The target was a UPF0033 domain-containing protein from an unclassified Asticcacaulis, and the sequence used may represent a single domain of it.

Target sequence: MKPILSTTDLTPPGEFTVVDARGHRCPVPTLILRRHMEAAQAGQGVILYANDPMAQIDVPHFCNQNNFVLVSSEAKDEMWIFTVARAMG

The binder was an antibody Fv, with heavy (HC) and light (LC) chains each numbered sequentially.

Starting design: VH: QVQLVQSGAEVKKPGSSVKVSCKASGYTFTDYLINWVRQAPGQGLEWMGEILPIYDTTYYNEKFKAKATITADKSTSTAYMELSSLRSEDTAVYYCARPLDYYITAMAYWGQGTTVTVSS VL: DIQMTQSPSSLSASVGDRVTITCRASQDIDDFLNWYQQKPGKAPKLLIYYASSLQSGVPSRFSGSGSGTDFTFTISSLQPEDIATYFCQQNYSLSQTFGGGTKVEIK

Computed backbone of the complex, before any changes:
């Protein structure tokens, strides 16, 4: 198991798991995101923290490629906060 | 064909500033990082920071955060690095470099380098 | 920052010799390790990325291996044109770092 891909968590329906990927360079933030999204059920997801400038391209592209919903993307204090959900069935 | 062409050599006095340019061609400038790397005479390579031009967002090596300012001009496909309050230890060759690909950030394309000499 | 310890700092070998350079990371960087060649007065040239993937146009005598913290770069049969300084570099963390370099010379 890669050290940066920590766990597969079961997230309750309607809840979002917070994942801190700051300090990592592309593609690591989306590898971590993918791991958690694989464990998510419909309507669940991830709130991802990243500070690699490329996350602004990488995360939306990842969502499009996997048919995940990018609920929001916010810039804060030289980082980005991405809210990503599985589509509701 | 990807090309990065840098501005010419500079000789500067201590306390002044210098702005090095890196003109990109052969690809979509806005979509790829531009890195800056320095090499002091007889020394190794140090990564200084980067810019993603489409969003004008930067990330700096902490060592250079007070020294360097990285910018980009999307209309001319040119990245810049300005060094302030120059000292003799800022004498180096400065390179711009672009990643191999969107997802492969190893630096595959390099400018020819710009020599900055700081002397009294 | 992730420190990259490269050894040896210099070496001298004969044409045809197998040359091995090592690079050690201060923490696990998976396979996010690249190798560059630099000749005097020239920009660095990317040879290997992801520890072992050979860049297009790079001769097959160059290779890399390793993951985690310990990495190896090999020239299987040293040629006169391989006189250069070689650098490892990690791009696992946002703050990228290079090894100190290995100067390779012909005896």
């Amino acid at each position: 198991m890669k050290p940066i891909l920590s766990t597969t968590d079961l997230t309750p329906p309607g809840e979002f798991t917070v994942v801190d990927a700051r300090g990592h360079r592309c593609p690591v933030p989306t590898l971590i995101l993918r791991r958690h999204m694989e464990a998510a059920q419909a309507g669940q997801g991830v709130i991802l923290y990243a500070n690699d400038p490329m996350a602004q391209i990488d995360v939306p592209h990842f969502c499009n490629q996997n048919n995940f919903v990018l609920v929001s993307s916010e810039a804060k204090d030289e980082m980005w906060i991405f809210t990503v959900a599985r589509a509701m069935g | 064909q990807v090309q990065l062409v840098q501005s010419g050599a500079e000789v500067k006095k201590p306390g002044s500033s210098v702005k090095v340019s890196c003109k990109a061609s052969g690809y979509t400038f806005t979509d790829y990082l531009i890195n800056w790397v320095r090499q002091a005479p007889g020394q190794g390579l140090e990564w200084m920071g980067e810019i993603l031009p489409i969003y004008d967002t930067t990330y700096y090596n902490e060592k250079f955060k007070a020294k360097a300012t990285i910018t980009a001009d999307k209309s001319t496909s040119t990245a810049y690095m300005e060094l302030s309050s120059l000292r003799s230890e800022d004498t180096a060759v400065y390179y711009c470099a672009r990643p191999l690909d969107y997802y492969i950030t190893a630096m595959a394309y390099w400018g020819q380098g710009t020599t900055v000499t700081v002397s009294s | 920052d992730i420190q990259m310890t490269q050894s040896p700092s210099s070496l001298s070998a004969s044409v045809g010799d197998r040359v091995t350079i090592t690079c050690r990371a201060s923490q696990d960087i998976d396979d996010f390790l690249n190798w560059y060649q630099q000749k005097p007065g020239k920009a660095p040239k990317l040879l290997i990325y992801y520890a072992s993937s050979l860049q297009s146009g790079v001769p097959s005598r160059f290779s890399g291996s390793g993951s985690g913290t310990d990495f190896t770069f090999t020239i299987s049969s040293l040629q006169p044109e391989d006189i250069a300084t070689y650098f490892c570099q990690q791009n696992y963390s946002l703050s990228q770092t290079f090894g100190g370099g290995t100067k390779v010379e012909i005896k």

The site on the target comprised a loop from G23 to P27, the helix following it, and a neighbouring stretch from N51 into a second helix. Initially, the heavy chain lay mainly over target P53 to H61 and the light chain over G23 to V28, while HC E50 formed a salt bridge with target R25. However plausible they appear, all structures and binding effects described here were computed, not measured. Each candidate was compared with the incumbent, the best design up to that point.

## Candidate 1: HC Y55

The first mutation was Y to F at position 55 of HC, in CDR-H2, where the tyrosine rested against target Q56. Its predicted effect on binding was neutral, and the starting design remained the incumbent. Phenylalanine kept the same contact, suggesting that the hydroxyl contributed little.

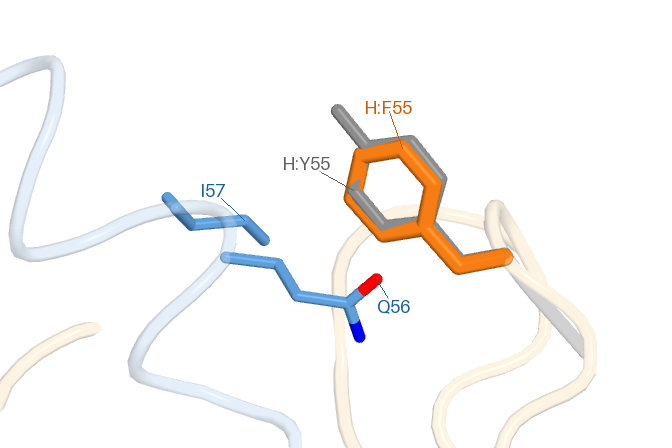
HC Y to F at position 55 beside target Q56 and I57, with the old side chain gray, the new one orange and target residues blue. Throughout, dashed lines are the polar contacts of just the one model drawn; the text counts only contacts that most of the models share.

## Candidate 2: LC Q96

In CDR-L3, a glutamine lying against target R25 was changed, Q to L at position 96. The variant showed poorer predicted binding and was discarded. No reliable model of the complex emerged, although a purely hydrophobic side chain would plausibly be a poor neighbour for a charged arginine.

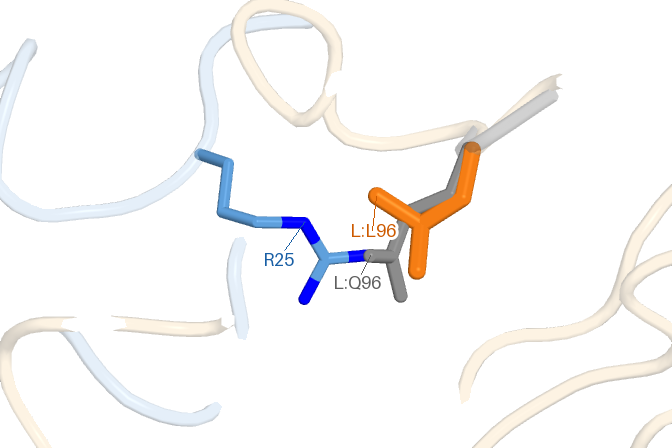
LC Q to L at position 96, with target R25.

## Candidate 3: HC I54

The mutation I to D at position 54 of HC replaced a CDR-H2 residue that only grazed target I57. A large loss of affinity was predicted, and the incumbent stood. The complex could not be modelled with confidence, so the cause was uncertain; a charge may have been unwelcome beside this hydrophobic patch.

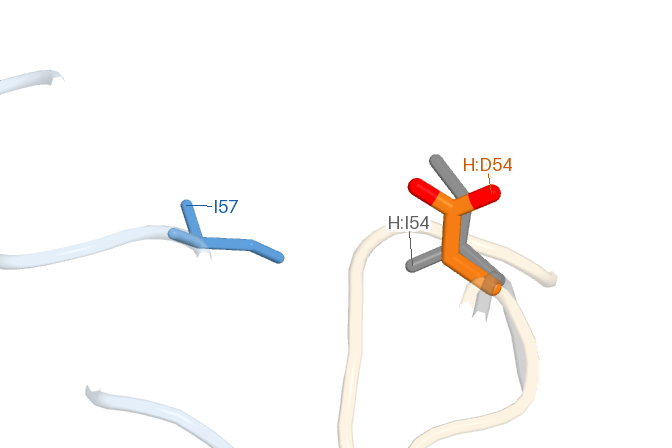
HC I to D at position 54, with target I57.

## Candidate 4: LC Q96

The glutamine against target R25 was next changed from Q to D at position 96 of LC. Relative to the incumbent, this was predicted to give a better binder, and it was carried forward. Aspartate kept the packing and added a salt bridge to R25. Elsewhere, LC F32 gained contact with target L31, and the LC S93 backbone lost its hydrogen bond to R25. Taken with the leucine result, this suggested that the position rewarded a side chain complementary to the arginine's charge.

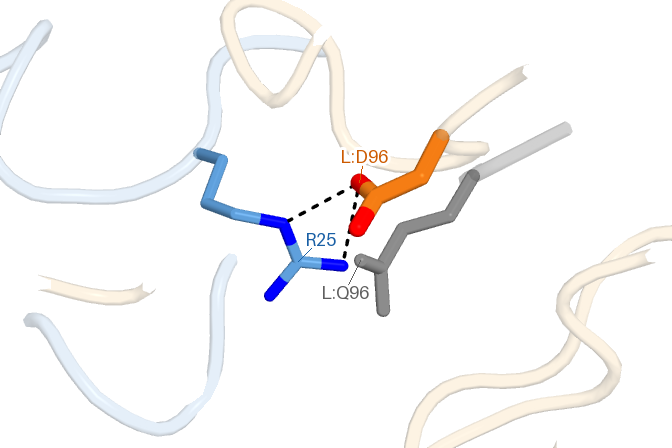
LC Q to D at position 96, with target R25.

## Candidate 5: LC N91

Also in CDR-L3, N to S at position 91 shortened a residue in marginal contact with target R25. The computed effect was favorable for binding, and the candidate became the incumbent. Serine was equally peripheral, and HC Y103 lost its packing and hydrogen bond with target H61. The contacts did not explain the improvement.

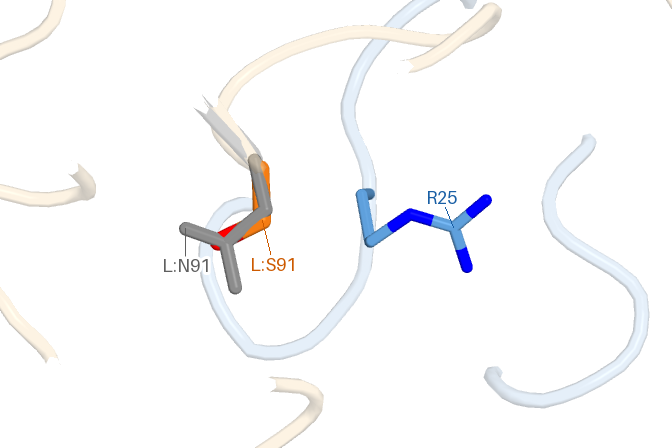
LC N to S at position 91, with target R25.

## Candidate 6: HC L33

In CDR-H1, L to T at position 33 altered a residue that lay against target M54. This variant showed better binding in the prediction and was adopted alongside LC D96 and S91. Threonine retained the M54 contact, which HC Y32 now shared. HC E50 reached target P53, while HC L52 exchanged M54 for Q56. The smaller side chain may have let the surrounding loops settle more closely onto the target.

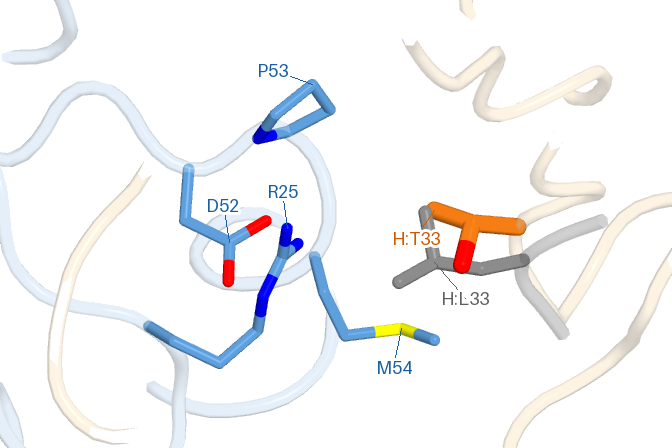
HC L to T at position 33, with target R25, D52, P53 and M54.

## Candidate 7: LC S93

The mutation S to W at position 93 of LC enlarged a CDR-L3 residue that skirted target G23, H24 and R25. Predicted affinity fell, and the incumbent was retained. Tryptophan packed against H24, but the binder moved on the target. HC W47 and E50 gained packing with R25, while HC Y32 and T33 ceded target M54 to HC L52. The indole was probably too bulky for the existing arrangement.

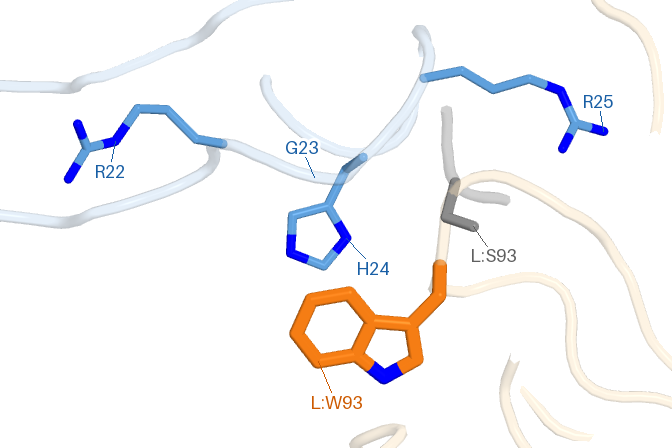
LC S to W at position 93, with target R22, G23, H24 and R25.

## Candidate 8: HC Y103

In CDR-H3, Y to E at position 103 replaced a tyrosine that by now only brushed target P27 and D58. Against the incumbent, the binder was predicted to be essentially unchanged, and the mutation was not kept. Glutamate brought its negative charge near D58 without evident penalty, perhaps because solvent screened the repulsion.

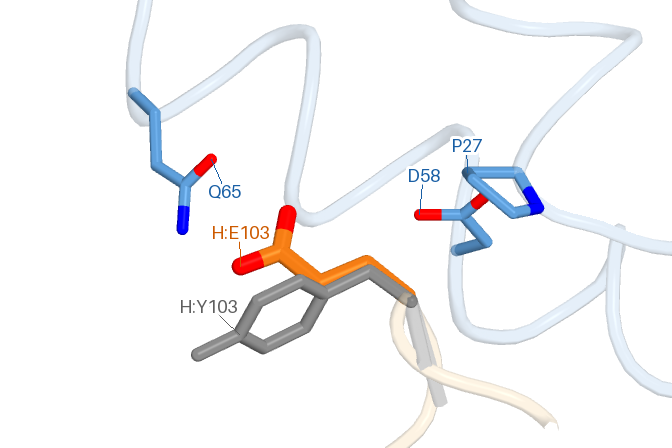
HC Y to E at position 103, with target P27, D58 and Q65.

## Candidate 9: HC Y103

The same tyrosine, at the fringe of target P27 and D58, was changed from Y to R at position 103. The modelled effect on binding was neutral, so tyrosine stayed. Arginine lay against P27, hydrogen-bonded to target T30 and formed a salt bridge with D58, while LC S93 gained a hydrogen bond to the target G23 backbone. Since neither charge mattered much, the position was probably exposed enough for interactions with water to offset those with the target.

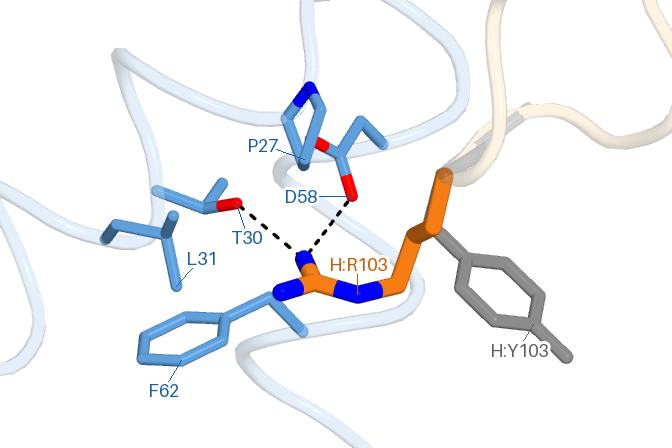
HC Y to R at position 103, with target P27, T30, L31, D58 and F62.

## Candidate 10: HC T105

The mutation T to V at position 105 of HC affected a CDR-H3 threonine that contacted target R25 and C26 and hydrogen-bonded to the C26 backbone. The variant showed poorer computed binding and was rejected. Valine preserved the packing but not the hydrogen bond; HC Y32 also left target M54, and HC W47 met R25. As the two side chains are similar in shape, the missing hydroxyl was the likely cause.

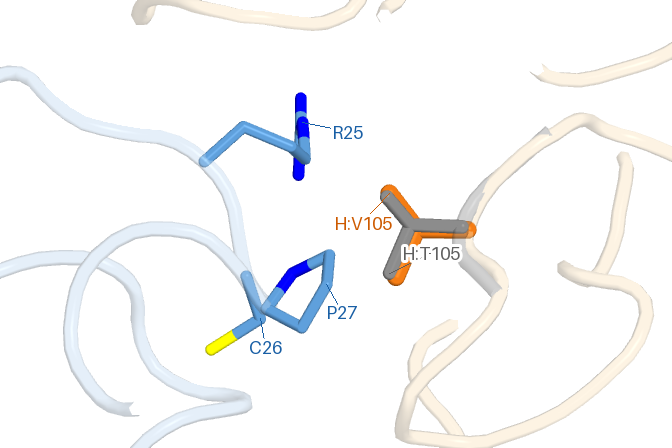
HC T to V at position 105, with target R25, C26 and P27.

## Candidate 11: LC Y50

In CDR-L2, Y to F at position 50 removed the hydroxyl from a ring resting on target P27. The prediction was a steep loss of affinity, leaving the incumbent in place. Phenylalanine contacted target L31 instead. Despite some new contacts, including HC Y103 with target T30, both HC Y32 and Y102 lost target M54, and Y102 lost a hydrogen bond to target Q65. The hydroxyl may have helped position the ring, although no hydrogen bond from it to the target was evident.

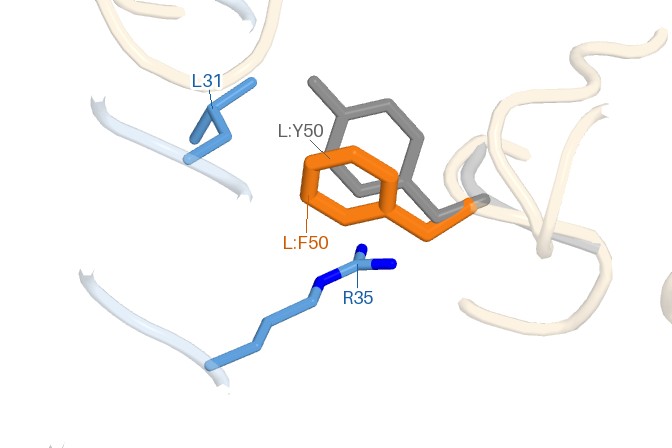
LC Y to F at position 50, with the old binder laid onto the new pose and target L31 and R35 drawn.

## Candidate 12: HC T58

The mutation T to L at position 58 of HC changed a CDR-H2 residue with little contact beyond a glancing one to target P53. It was predicted to make a far poorer binder than the incumbent and was dropped. Leucine remained just as peripheral. HC W47 and the LC L94 backbone gained interactions with target R25, but HC Y102 lost target M54 and Q65. Local contacts did not account for the penalty, which may have arisen within the antibody.

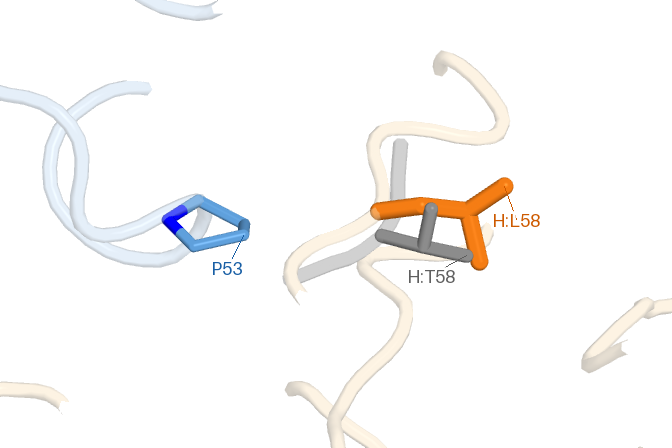
HC T to L at position 58, with target P53.

## Candidate 13: LC S93

The serine bordering target G23, H24 and R25 was changed from S to H at position 93 of LC. The predicted effect was strongly unfavorable for binding, and serine was kept. Histidine made no closer contact, and the hydrogen bond from HC Y102 to target Q65 disappeared. Together with tryptophan, this pointed to a preference for a small residue, though the contacts left the size of the loss unexplained.

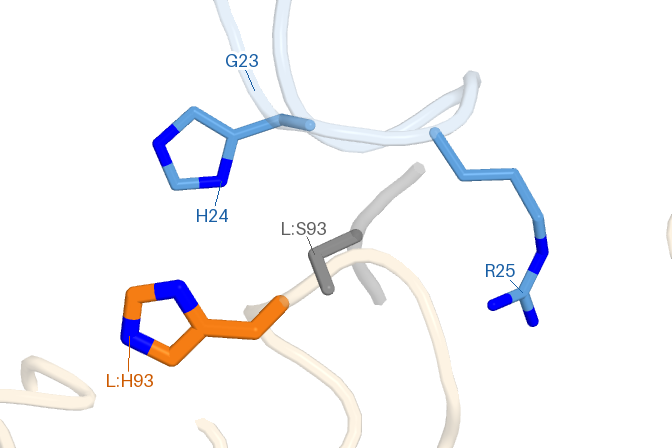
LC S to H at position 93, with target G23, H24 and R25.

## Candidate 14: HC N35

In CDR-H1, N to D at position 35 placed a charge where asparagine had only just reached target R25. The variant showed essentially unchanged predicted binding and was not adopted. Aspartate formed a salt bridge with R25, amid mixed changes that included loss of the hydrogen bond between HC Y102 and target Q65. With HC E50 and LC D96 already paired to the arginine, another acid probably had little to add.

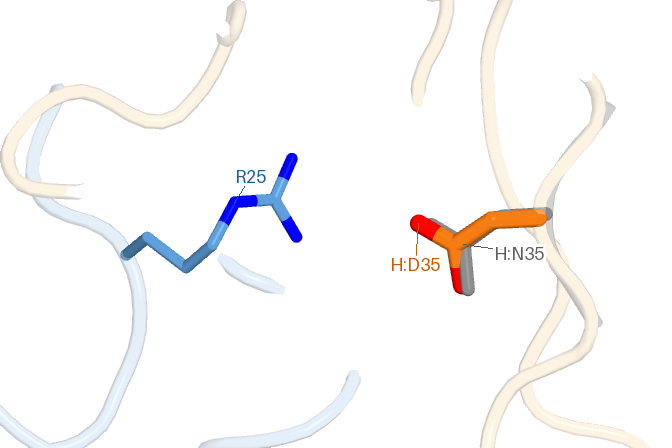
HC N to D at position 35, with target R25.

## Candidate 15: HC D31

The mutation D to W at position 31 of HC replaced a CDR-H1 residue on the outskirts of target M54 and I57. Predicted affinity was about level with that of the incumbent, which was retained. Tryptophan engaged neither residue more closely, suggesting that its bulk lay outside the interface.

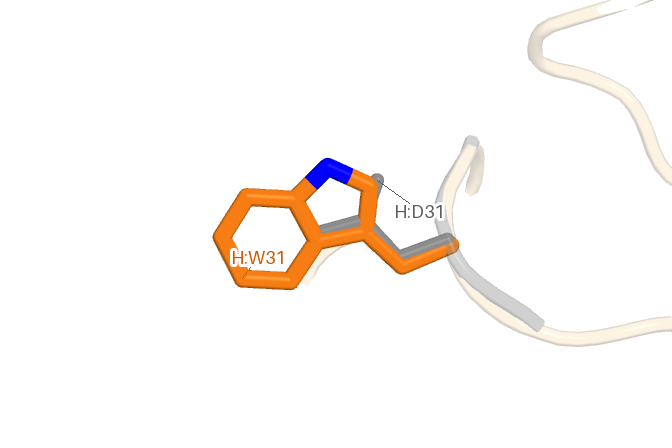
HC D to W at position 31, with no target residue close enough to be drawn.

## Candidate 16: HC L52

In CDR-H2, L to T at position 52 shortened a side chain spanning target P53, Q56 and I57. Compared with the incumbent, the result was predicted to be a much poorer binder, and leucine stayed. Threonine kept P53 and I57 but no longer reached Q56. HC Y32 and Y102 also lost target M54, and Y102 its bond to target Q65. This patch apparently needed leucine's larger nonpolar surface.

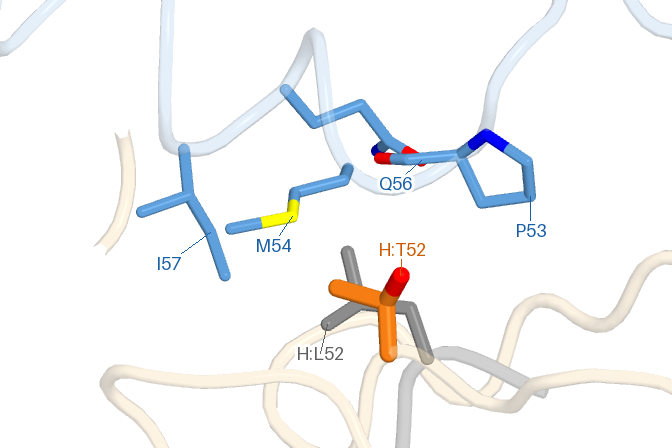
HC L to T at position 52, with target P53, M54, Q56 and I57.

## Candidate 17: LC L94

The mutation L to G at position 94 of LC removed a CDR-L3 side chain nestled among target G23, H24, R25, N51 and D52. The computed effect on binding was highly unfavorable, and the candidate was rejected. Glycine kept the backbone hydrogen bond with G23 and added another to R25, but the packing vanished. The binder repositioned, with HC Y55 meeting target M54 as HC Y32 and T33 left it. The leucine had probably anchored the loop in a way that backbone bonds alone could not.

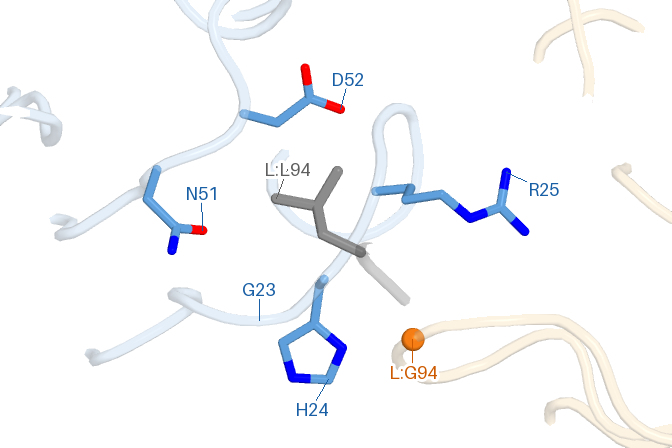
LC L to G at position 94, with target G23, H24, R25, N51 and D52.

## The resulting design

The best design was candidate 6, which combined Q to D at position 96 and N to S at position 91 of LC with L to T at position 33 of HC. It was predicted to bind far better than the starting design, and its interface was modelled with confidence.

Final design: VH: QVQLVQSGAEVKKPGSSVKVSCKASGYTFTDYTINWVRQAPGQGLEWMGEILPIYDTTYYNEKFKAKATITADKSTSTAYMELSSLRSEDTAVYYCARPLDYYITAMAYWGQGTTVTVSS VL: DIQMTQSPSSLSASVGDRVTITCRASQDIDDFLNWYQQKPGKAPKLLIYYASSLQSGVPSRFSGSGSGTDFTFTISSLQPEDIATYFCQQSYSLSDTFGGGTKVEIK

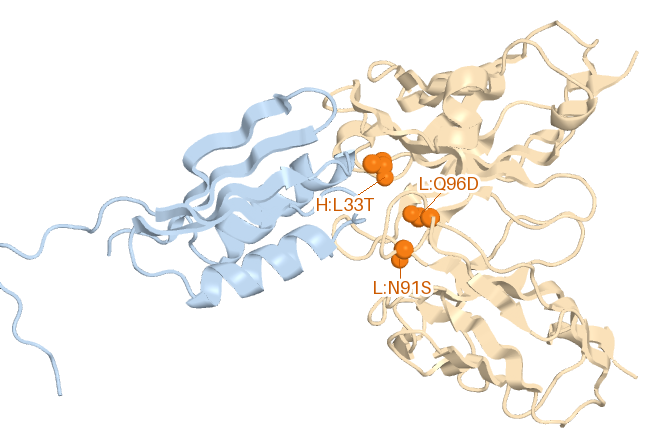
The whole final complex, with the target pale blue, the binder pale orange and the side chains that differ from the start as orange spheres.

## What the target required of a binder

Around target R25, the predictions favored acidic partners, with aspartate at LC 96 joining HC E50. They also favored leucine at LC 94 to fill the adjacent surface, threonine at HC 105 to bond with the target C26 backbone, and tyrosine at LC 50 against target P27. Serine was preferred at LC 91, for reasons that remained unclear.

Over target P53 to I57, the predictions favored leucine at HC 52 and the compact threonine at HC 33. HC Y32 and Y102 covered target M54, and Y102 also bonded to target Q65. Neither tyrosine was mutated, but their contacts were often lost in poorer candidates.

The changes to avoid, on these predictions, were leucine at LC 96 or HC 58, bulky rings at LC 93, aspartate at HC 54, smaller residues at HC 52 or LC 94, and removal of the hydroxyl at HC 105 or LC 50. The substitutions tried at HC 31, 35, 55 and 103 made little difference, even where they added a salt bridge.